Our target is a Roadblock/LAMTOR2 domain-containing protein from Trypanosomatidae, possibly a single domain of it: MAVAGTGGADIEELVKRITNHRGVRGFLIINSEGIPIRHSFTEASRELAVQYAALFQSLAIKAKSVVQEMDGSNELQFMRLRSKKNEIIVAPDNKYVLIVIQEPLDYCSDKDETEVSNQIQGA

Our starting binder is a nanobody, numbered sequentially along its chain: EVQLVESGGGLVQPGGSLRLSCAASGRTSRIAAMGWFRQAPGKGRELVASIIDFIGEEYYPDSVEGRFTISRDNAKRMVYLQMNSLRAEDTAVYYCAAATVDSEDNEFDYWGQGTQVTVSS

In silico complex, binder last:
């Protein structure tokens, strides 16, 4: 049955927020059924998006369980996977699982764009 | 905005090899995927290789599978296409293309000017 409330975040606005963050290299938004509803894979790689959606949903379910087992009054907000090449943020909520692949070094959280960073890095 | 410049095209014999290079500049941190397309005279553009930036997965159509290889050098902001066992039907202008994380419909939005590859005896 569909959720009665219609006040969930607009998917388009969520995508805009994700893609505006500095260092974002890719993303995936998965619905409650494990289906990727928005992503940054190419059309040729659509099957891969489905494969990773299933993997991340399974991981998110397990991580939520661990947090709740440790303290039943607690709730997973997100998890951060740091690998040799990137950082992956997995943020489940009631309607969606959000996956963001980003640069591993998120130094100073400047509210604005990477343009300031580009100037600092120089030409 | 992303700018792409191809190089490495030329004349080669059937059965030979050639390596194309694509230099990316501008807002390259926004690139989610890179691809190589080709266009023979009188035909449409055809994807011959692509790579998803953040997972490194490669895609090839059957026509070039096993003969072409896409690769990246992120430090140099370069993408390469290694073409082996070239045939006359591989003759085309080859284009480097990029898709950014905010690309609509997961399309390639940025294109280079192209580099000619001619396979002839």
């Amino acid at each position: 049955m569909a959720v009665a409330g219609t006040g969930g975040a607009d998917i388009e606005e969520l995508v805009k927020r994700i893609t505006n963050h500095r260092g974002v290299r890719g993303f995936l938004i998965i619905n409650s059924e494990g289906i990727p509803i928005r992503h940054s894979f190419t059309e040729a790689s659509r099957e891969l998006a489905v494969q990773y959606a299933a993997l991340f949903q399974s991981l998110a379910i397990k991580a939520k369980s661990v947090v709740q087992e440790m303290d039943g009054s607690n709730e997973l907000q997100f998890m951060r996977l740091r690998s040799k090449k990137n950082e992956i943020i997995v943020a489940p909520d009631n309607k969606y699982v959000l996956i963001v692949i980003q640069e591993p070094l998120d130094y100073c959280s400047d509210k604005d764009e990477t343009e300031v960073s580009n100037q600092i890095q120089g030409a | 905005e992303v700018q792409l410049v191809e190089s490495g095209g030329g004349l080669v014999q059937p059965g030979g090899s050639l390596r194309l290079s694509c230099a990316a500049s501008g807002r390259t941190s926004r690139i989610a995927a890179m691809g190589w397309f080709r266009q023979a005279p009188g035909k449409g553009r055809e994807l011959v290789a692509s790579i998803i930036d953040f997972i490194g997965e490669e895609y090839y159509p059957d026509s070039v599978e096993g003969r072409f290889t896409i690769s990246r050098d992120n430090a140099k902001r370069m993408v390469y296409l290694q073409m082996n066992s070239l045939r006359a039907e591989d003759t085309a202008v080859y284009y480097c293309a990029a898709a950014t994380v905010d690309s609509e419909d997961n399309e390639f939005d940025y294109w280079g000017q192209g580099t000619q590859v001619t396979v002839s005896s």

The site on the target combines strand residues such as Arg25, Phe41's neighbour His39 and Ile101, a loop from Ser40 to Ser45, and helical residues including Thr19 and Leu48. All structures here are computed, so read every effect on binding as a prediction, never a measurement.

The nanobody's CDR1 hydrogen-bonds to target Thr19 and Arg25. CDR2 lays hydrophobic side chains around target Phe41 and forms a salt bridge with Arg25, while CDR3 reaches from target Thr19 to Thr42. Substitutions are always in the binder, and each candidate is built on and compared with the best so far, the working design.

## Candidate 1: CDR2

We begin with p.Asp53Ser/p.Phe54Val/p.Ile55Leu/p.Tyr59Arg, and predicted affinity is far lower. In the starting design, Asp53 pairs with target Arg25, Phe54 lies against target Arg25, Gly26, Phe41 and Ile101, Ile55 touches target Phe41 and Leu48, and Tyr59 rests on target Ala44. The candidate has no reliable placement on the target. Charge, size and shape change together, so we cannot single out a cause.

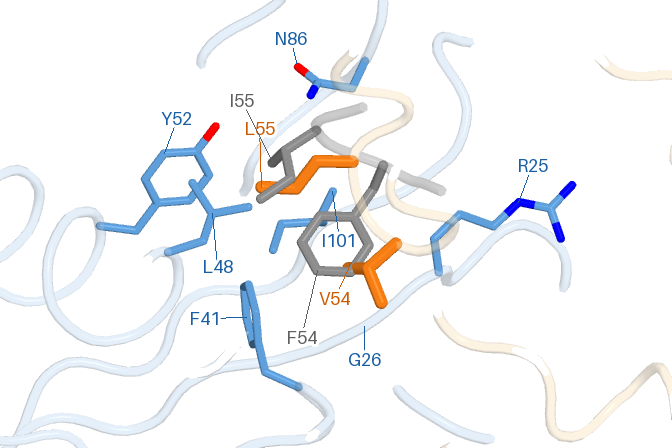
Here are p.Phe54Val and p.Ile55Leu near target Arg25, Phe41, Leu48 and Ile101, with old side chains gray, new ones orange and target residues blue. Each close-up shows one of several predicted models, with close polar atoms joined by dashes; some don't hold up in repeat predictions, and the text doesn't count them.

## Candidate 2: position 108

With p.Phe108Thr, the design falls far behind in the prediction. Phe108, in CDR3, sits against target Thr42, and with threonine the complex becomes uncertain. That contact looks modest, but a small polar side chain probably cannot replace the ring's surface, or any support it gives the loop.

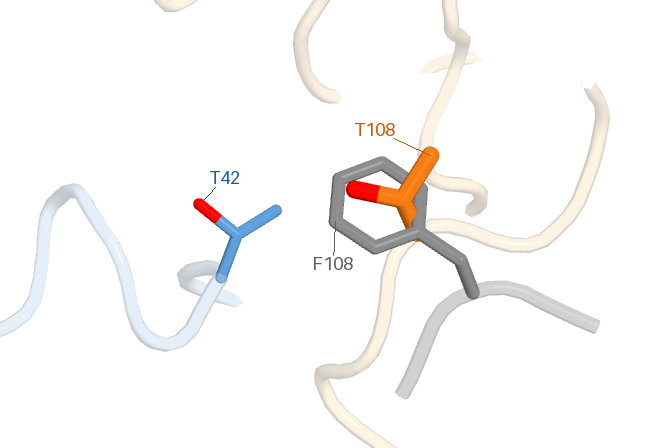
The substitution p.Phe108Thr is shown beside target Thr42.

## Candidate 3: all three loops

The combination p.Arg27Tyr/p.Phe54Tyr/p.Ile55Pro/p.Phe108Leu underperforms badly in silico. Arg27 has no lasting contact to lose, but the other changes affect the packing around target Phe41, Leu48 and Thr42. Tyrosine brings a hydroxyl into largely nonpolar surroundings, proline restricts the backbone, and leucine removes a ring. Without a dependable model of the complex, their effects remain entangled.

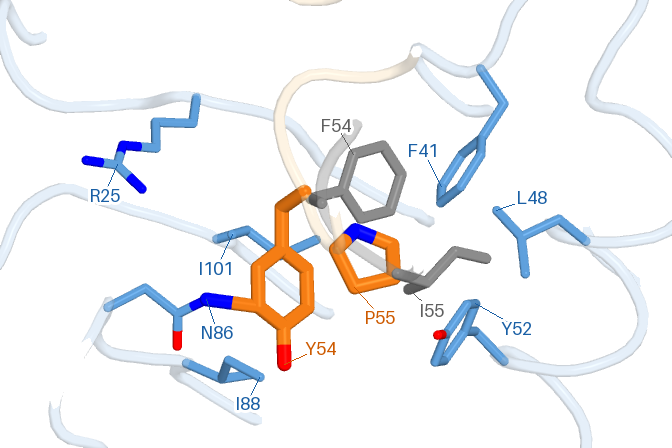
We see p.Phe54Tyr and p.Ile55Pro among target Arg25, Phe41, Leu48, Tyr52 and Ile101.

## Candidate 4: positions 53 and 54

Next, p.Asp53Glu/p.Phe54Leu is expected to reduce affinity sharply. Both sound conservative. However, glutamate carries the charge that meets target Arg25 on a longer arm, and leucine lacks the flat face that Phe54 presents around target Phe41 and Ile101. Either could disturb the fit, and no credible binding arrangement emerges to tell us which.

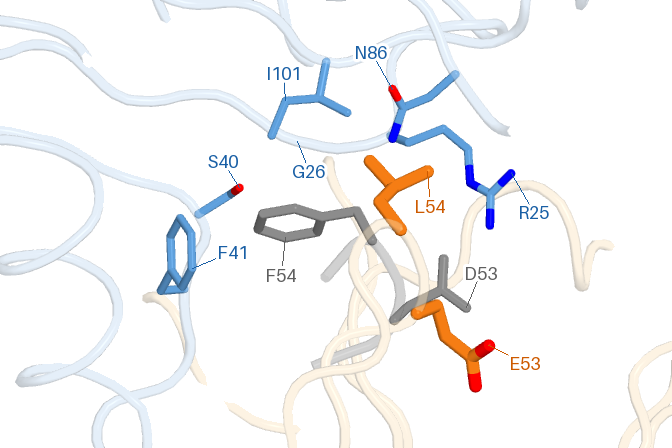
This view shows p.Asp53Glu and p.Phe54Leu near target Arg25, Phe41 and Ile101.

## Candidate 5: positions 29, 54, 102 and 108

For p.Ser29Gly/p.Phe54Leu/p.Asp102Tyr/p.Phe108Pro, predicted affinity is much lower. Ser29 bonds through its backbone to target Arg25, Asp102 leans on target Thr19, and both interface phenylalanines are replaced. The new complex is too uncertain to interpret. Losing the ring at 108 is a plausible contributor, given candidate 2, but it is not isolated here.

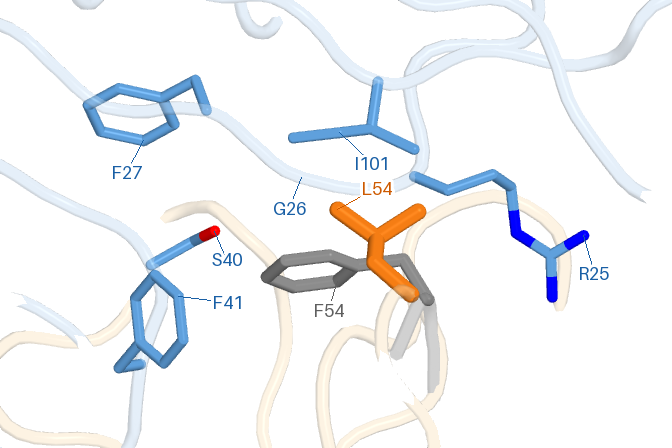
With the variant laid onto the earlier design's pose, p.Phe54Leu appears near target Arg25, Phe41 and Ile101.

## Candidate 6: position 55

The single substitution p.Ile55Phe comes out well behind in the prediction. Isoleucine nestles against target Phe41 and Leu48, whereas the phenylalanine variant finds no convincing position. Both residues are hydrophobic, so the likely issue is shape: this spot may lack room for a large, rigid ring.

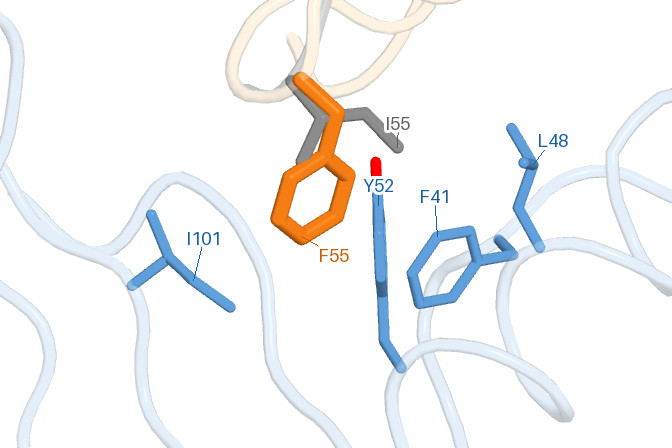
Target Phe41, Leu48, Tyr52 and Ile101 surround p.Ile55Phe.

## Candidate 7: positions 27, 30, 55 and 101

Together, p.Arg27Lys/p.Arg30Gly/p.Ile55Val/p.Val101Phe underperform by a wide margin in silico. Glycine removes the side chain with which Arg30 hydrogen-bonds to the backbone of target Thr19. Valine trims position 55, and phenylalanine adds bulk where Val101 meets target Thr19 and Arg25. A lost bond or crowding could matter, but we have no trustworthy structure to check.

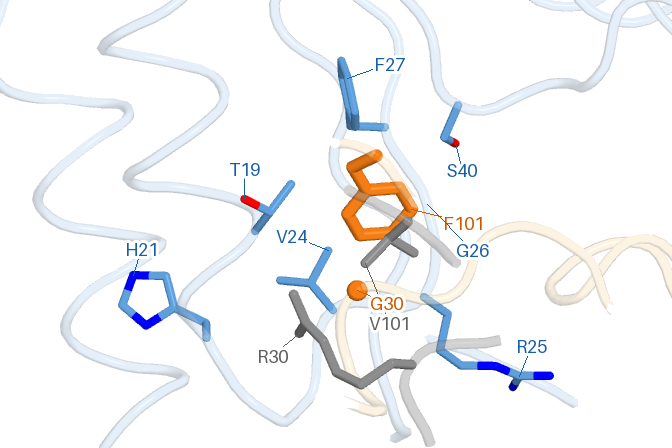
Both p.Val101Phe and p.Arg30Gly are drawn with target Thr19, Val24, Arg25 and Phe27.

## Candidate 8: position 54

On its own, p.Phe54Thr is expected to reduce affinity greatly. Phe54 provides broad packing from target Arg25 to Ile101, plus a backbone hydrogen bond to target Asn86. With threonine, the binder cannot be placed with confidence. We can infer that this position needs more nonpolar surface than threonine offers.

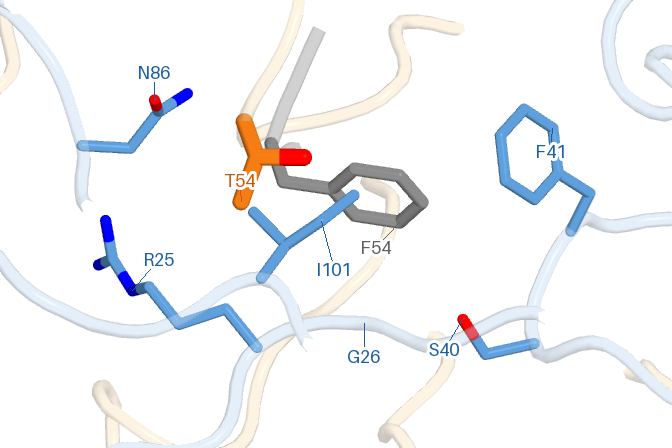
The close-up shows p.Phe54Thr with target Arg25, Phe41, Asn86 and Ile101.

## Candidate 9: positions 52 and 103

With p.Ile52Glu/p.Ser103Asn, predicted affinity is higher, and this becomes the working design. Ile52 simply rests against target Thr42 and Ser45. Glu52 hydrogen-bonds to both side chains and to the Thr42 backbone, while packing against target Phe41 and Ser45. A carboxylate suits a loop offering hydroxyls and backbone amides.

Asn103 only grazes target Ser40, where serine had no lasting contact. Elsewhere, Val101 gains contact with target Gly26 and Phe27, and Asn106 bonds backbone to backbone with target Glu43. Glu52 is the likelier contributor, although neither substitution is tested alone.

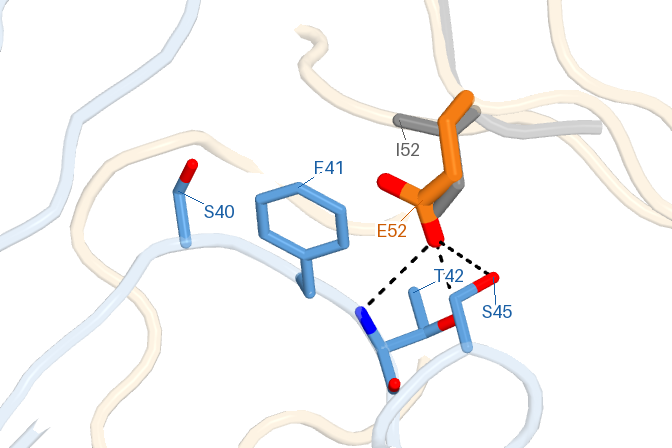
Here p.Ile52Glu faces target Ser40, Phe41, Thr42 and Ser45.

## Candidate 10: position 101

Predicted affinity is about the same with p.Val101Leu, so the working design stays. Valine touches target Thr19, Gly26 and Phe27; leucine touches Thr19 and Arg25. The backbone of Asn103 gains a hydrogen bond to target Arg38, while those from Ser29 to target Arg25 and from Phe54 to target Asn86 disappear. Gains and losses seem to cancel.

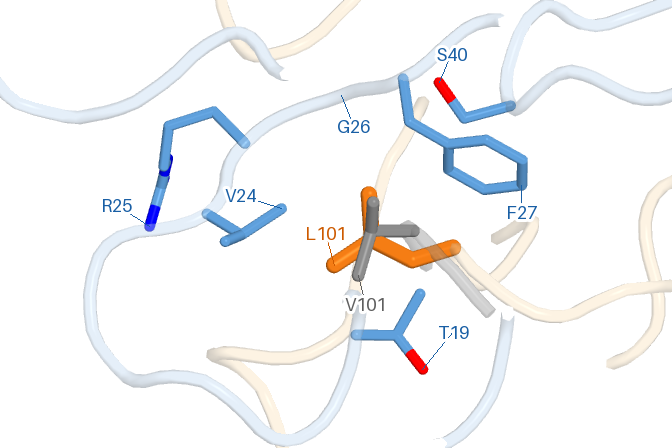
The substitution p.Val101Leu is shown near target Thr19, Arg25, Gly26 and Phe27.

## Candidate 11: position 55

The substitution p.Ile55Pro comes out ahead in the prediction and is carried forward. By now Ile55 touches target Phe41, Leu48 and Tyr52, and proline keeps only the latter two. Neighbouring Phe54 trades target Gly26 and Phe41 for Tyr52 and Asn86, and Ser29 loses its bond to target Arg25.

These contacts alone do not explain the gain. Proline may stiffen CDR2 in a useful shape while remaining compact and nonpolar. It also appeared in candidate 3, so a losing combination can conceal a substitution that helps in another setting.

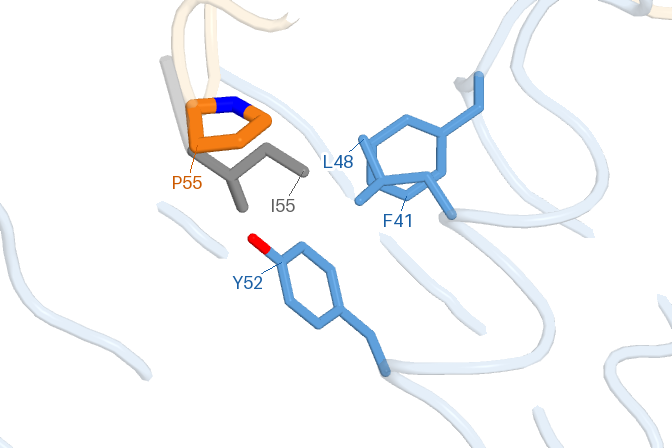
We see p.Ile55Pro beside target Phe41, Leu48 and Tyr52.

## Candidate 12: positions 29, 53, 54 and 101

The set p.Ser29Tyr/p.Asp53Val/p.Phe54Ile/p.Val101Leu outperforms the working design in silico and replaces it. Ser29 only brushes target Val24, whereas Tyr29 lies against target Arg22 and restores the backbone bond to Arg25. Val53 gives up the salt bridge and makes no persistent contact. Position 54 keeps target Ile101 but exchanges Tyr52 and Asn86 for Arg25. Leu101 adds target Arg25 to valine's contact with Thr19, and the backbones of Asp102 and Asn103 bond to target Arg38.

An arginine has a nonpolar stem as well as a charged tip, and packing around target Arg25 may compensate for the lost charge pair. The credit belongs to the whole set.

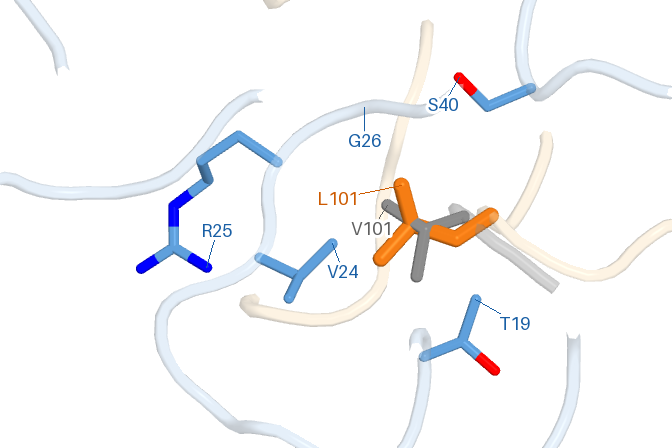
This view shows p.Val101Leu with target Thr19, Val24, Arg25 and Gly26.

## Candidate 13: position 52

Introducing p.Glu52Tyr makes predicted affinity far lower. Glutamate's hydrogen bonds to target Thr42 and Ser45 give way to a complex with no well-defined arrangement. Tyrosine is probably too bulky here, and its hydroxyl cannot reproduce a carboxylate's bonding. Since the smaller isoleucine did allow a defined complex, lost hydrogen bonds are unlikely to be the whole explanation.

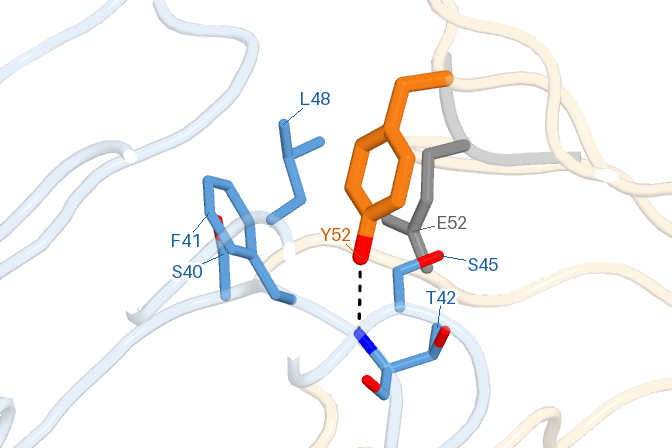
Target Phe41, Thr42, Ser45 and Leu48 are drawn around p.Glu52Tyr.

## Candidate 14: position 56

The variant p.Gly56Asp comes out level in the prediction and is not kept. Neither glycine nor aspartate holds a contact with the target, which probably explains the tolerance. Tyr29 loses its backbone bond to target Arg25 without an evident cost.

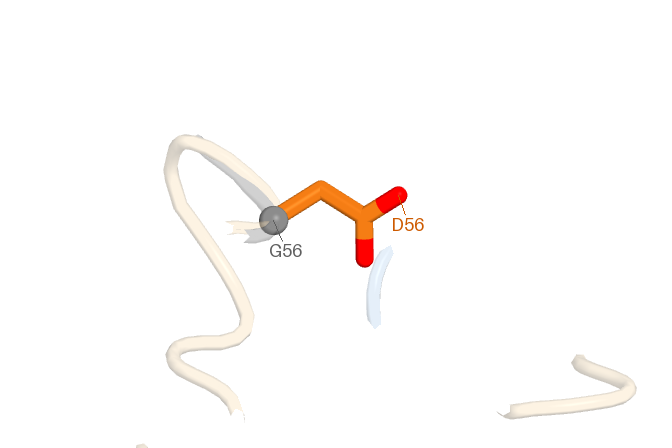
With the old binder laid onto the new pose, p.Gly56Asp has no target residue close enough to be drawn.

## Candidate 15: positions 54 and 108

The pair p.Ile54Phe/p.Phe108Tyr is expected to reduce affinity, and the working design stands. Phe54 retains isoleucine's contacts with target Arg25 and Ile101 and adds Tyr52, while Tyr108 still meets target Thr42. Arg30 also gains a hydrogen bond to target Asn20, and Val53 and Leu101 pick up packing. The added contacts do not account for the decline, and either substitution could be responsible.

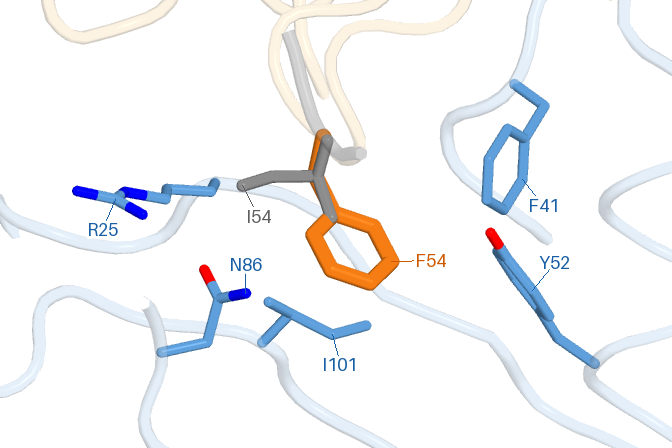
Here p.Ile54Phe sits among target Arg25, Phe41, Tyr52 and Ile101.

## Candidate 16: positions 54 and 56

The combination p.Ile54Phe/p.Gly56Asp underperforms in silico and is set aside. Phe54 adds target Phe41 and Tyr52 to isoleucine's partners, and Asp56 stays clear of the target. Glu52 shifts its packing from target Phe41 and Ser45 to Thr42, and Tyr29 loses its backbone bond.

Because p.Gly56Asp alone was neutral, suspicion falls on phenylalanine, in agreement with candidate 15. The ring that served the starting loop may fit less well beside Val53 and Pro55.

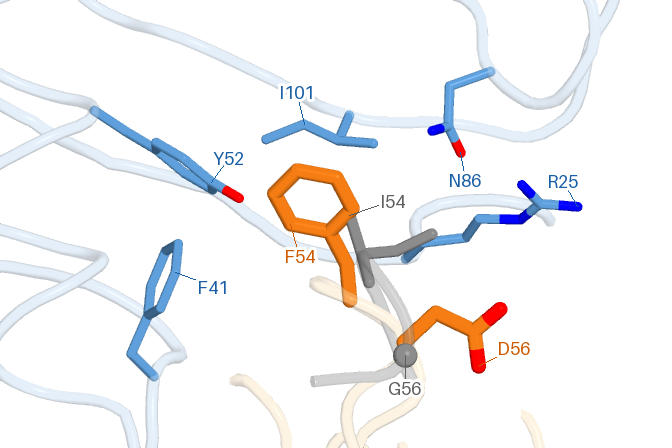
The substitutions p.Ile54Phe and p.Gly56Asp are shown with target Arg25, Phe41, Tyr52 and Ile101.

## The overall best design

Candidate 12 is the overall best, with this sequence: EVQLVESGGGLVQPGGSLRLSCAASGRTYRIAAMGWFRQAPGKGRELVASIEVIPGEEYYPDSVEGRFTISRDNAKRMVYLQMNSLRAEDTAVYYCAAATLDNEDNEFDYWGQGTQVTVSS

It carries p.Ser29Tyr/p.Ile52Glu/p.Asp53Val/p.Phe54Ile/p.Ile55Pro/p.Val101Leu/p.Ser103Asn. Its predicted affinity is far higher than the starting design's, and its interface is modelled with confidence.

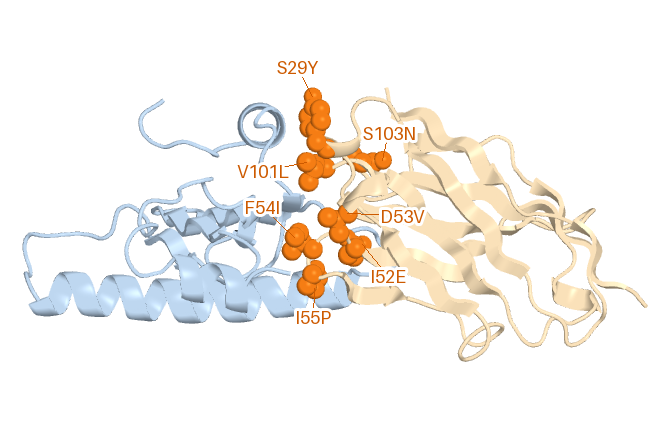
The whole final complex shows the target in pale blue, the binder in pale orange and side chains that differ from the start as orange spheres.

## What this target wants

The predictions favor polar partners for the target's Thr42 to Ser45 loop: glutamate at binder position 52, with Asn106 bonding along target His39, Phe41 and Glu43. Beside these, they favor compact hydrophobic residues, with Ile54 against target Arg25 and Ile101, and Pro55 against target Leu48 and Tyr52. Valine or leucine suits binder position 101, near target Thr19. The best design also keeps Phe108 on target Thr42, Arg30 bonded to target Thr19, and Tyr29 against target Arg22, though the last two are never tested alone. A salt bridge to target Arg25 appears optional in this setting.

The predictions argue against tyrosine at binder position 52, phenylalanine at 55, threonine at 54 or 108, and restoring Phe54 in the remodelled loop. On this surface, they favor matching shape and polarity over simply adding contacts.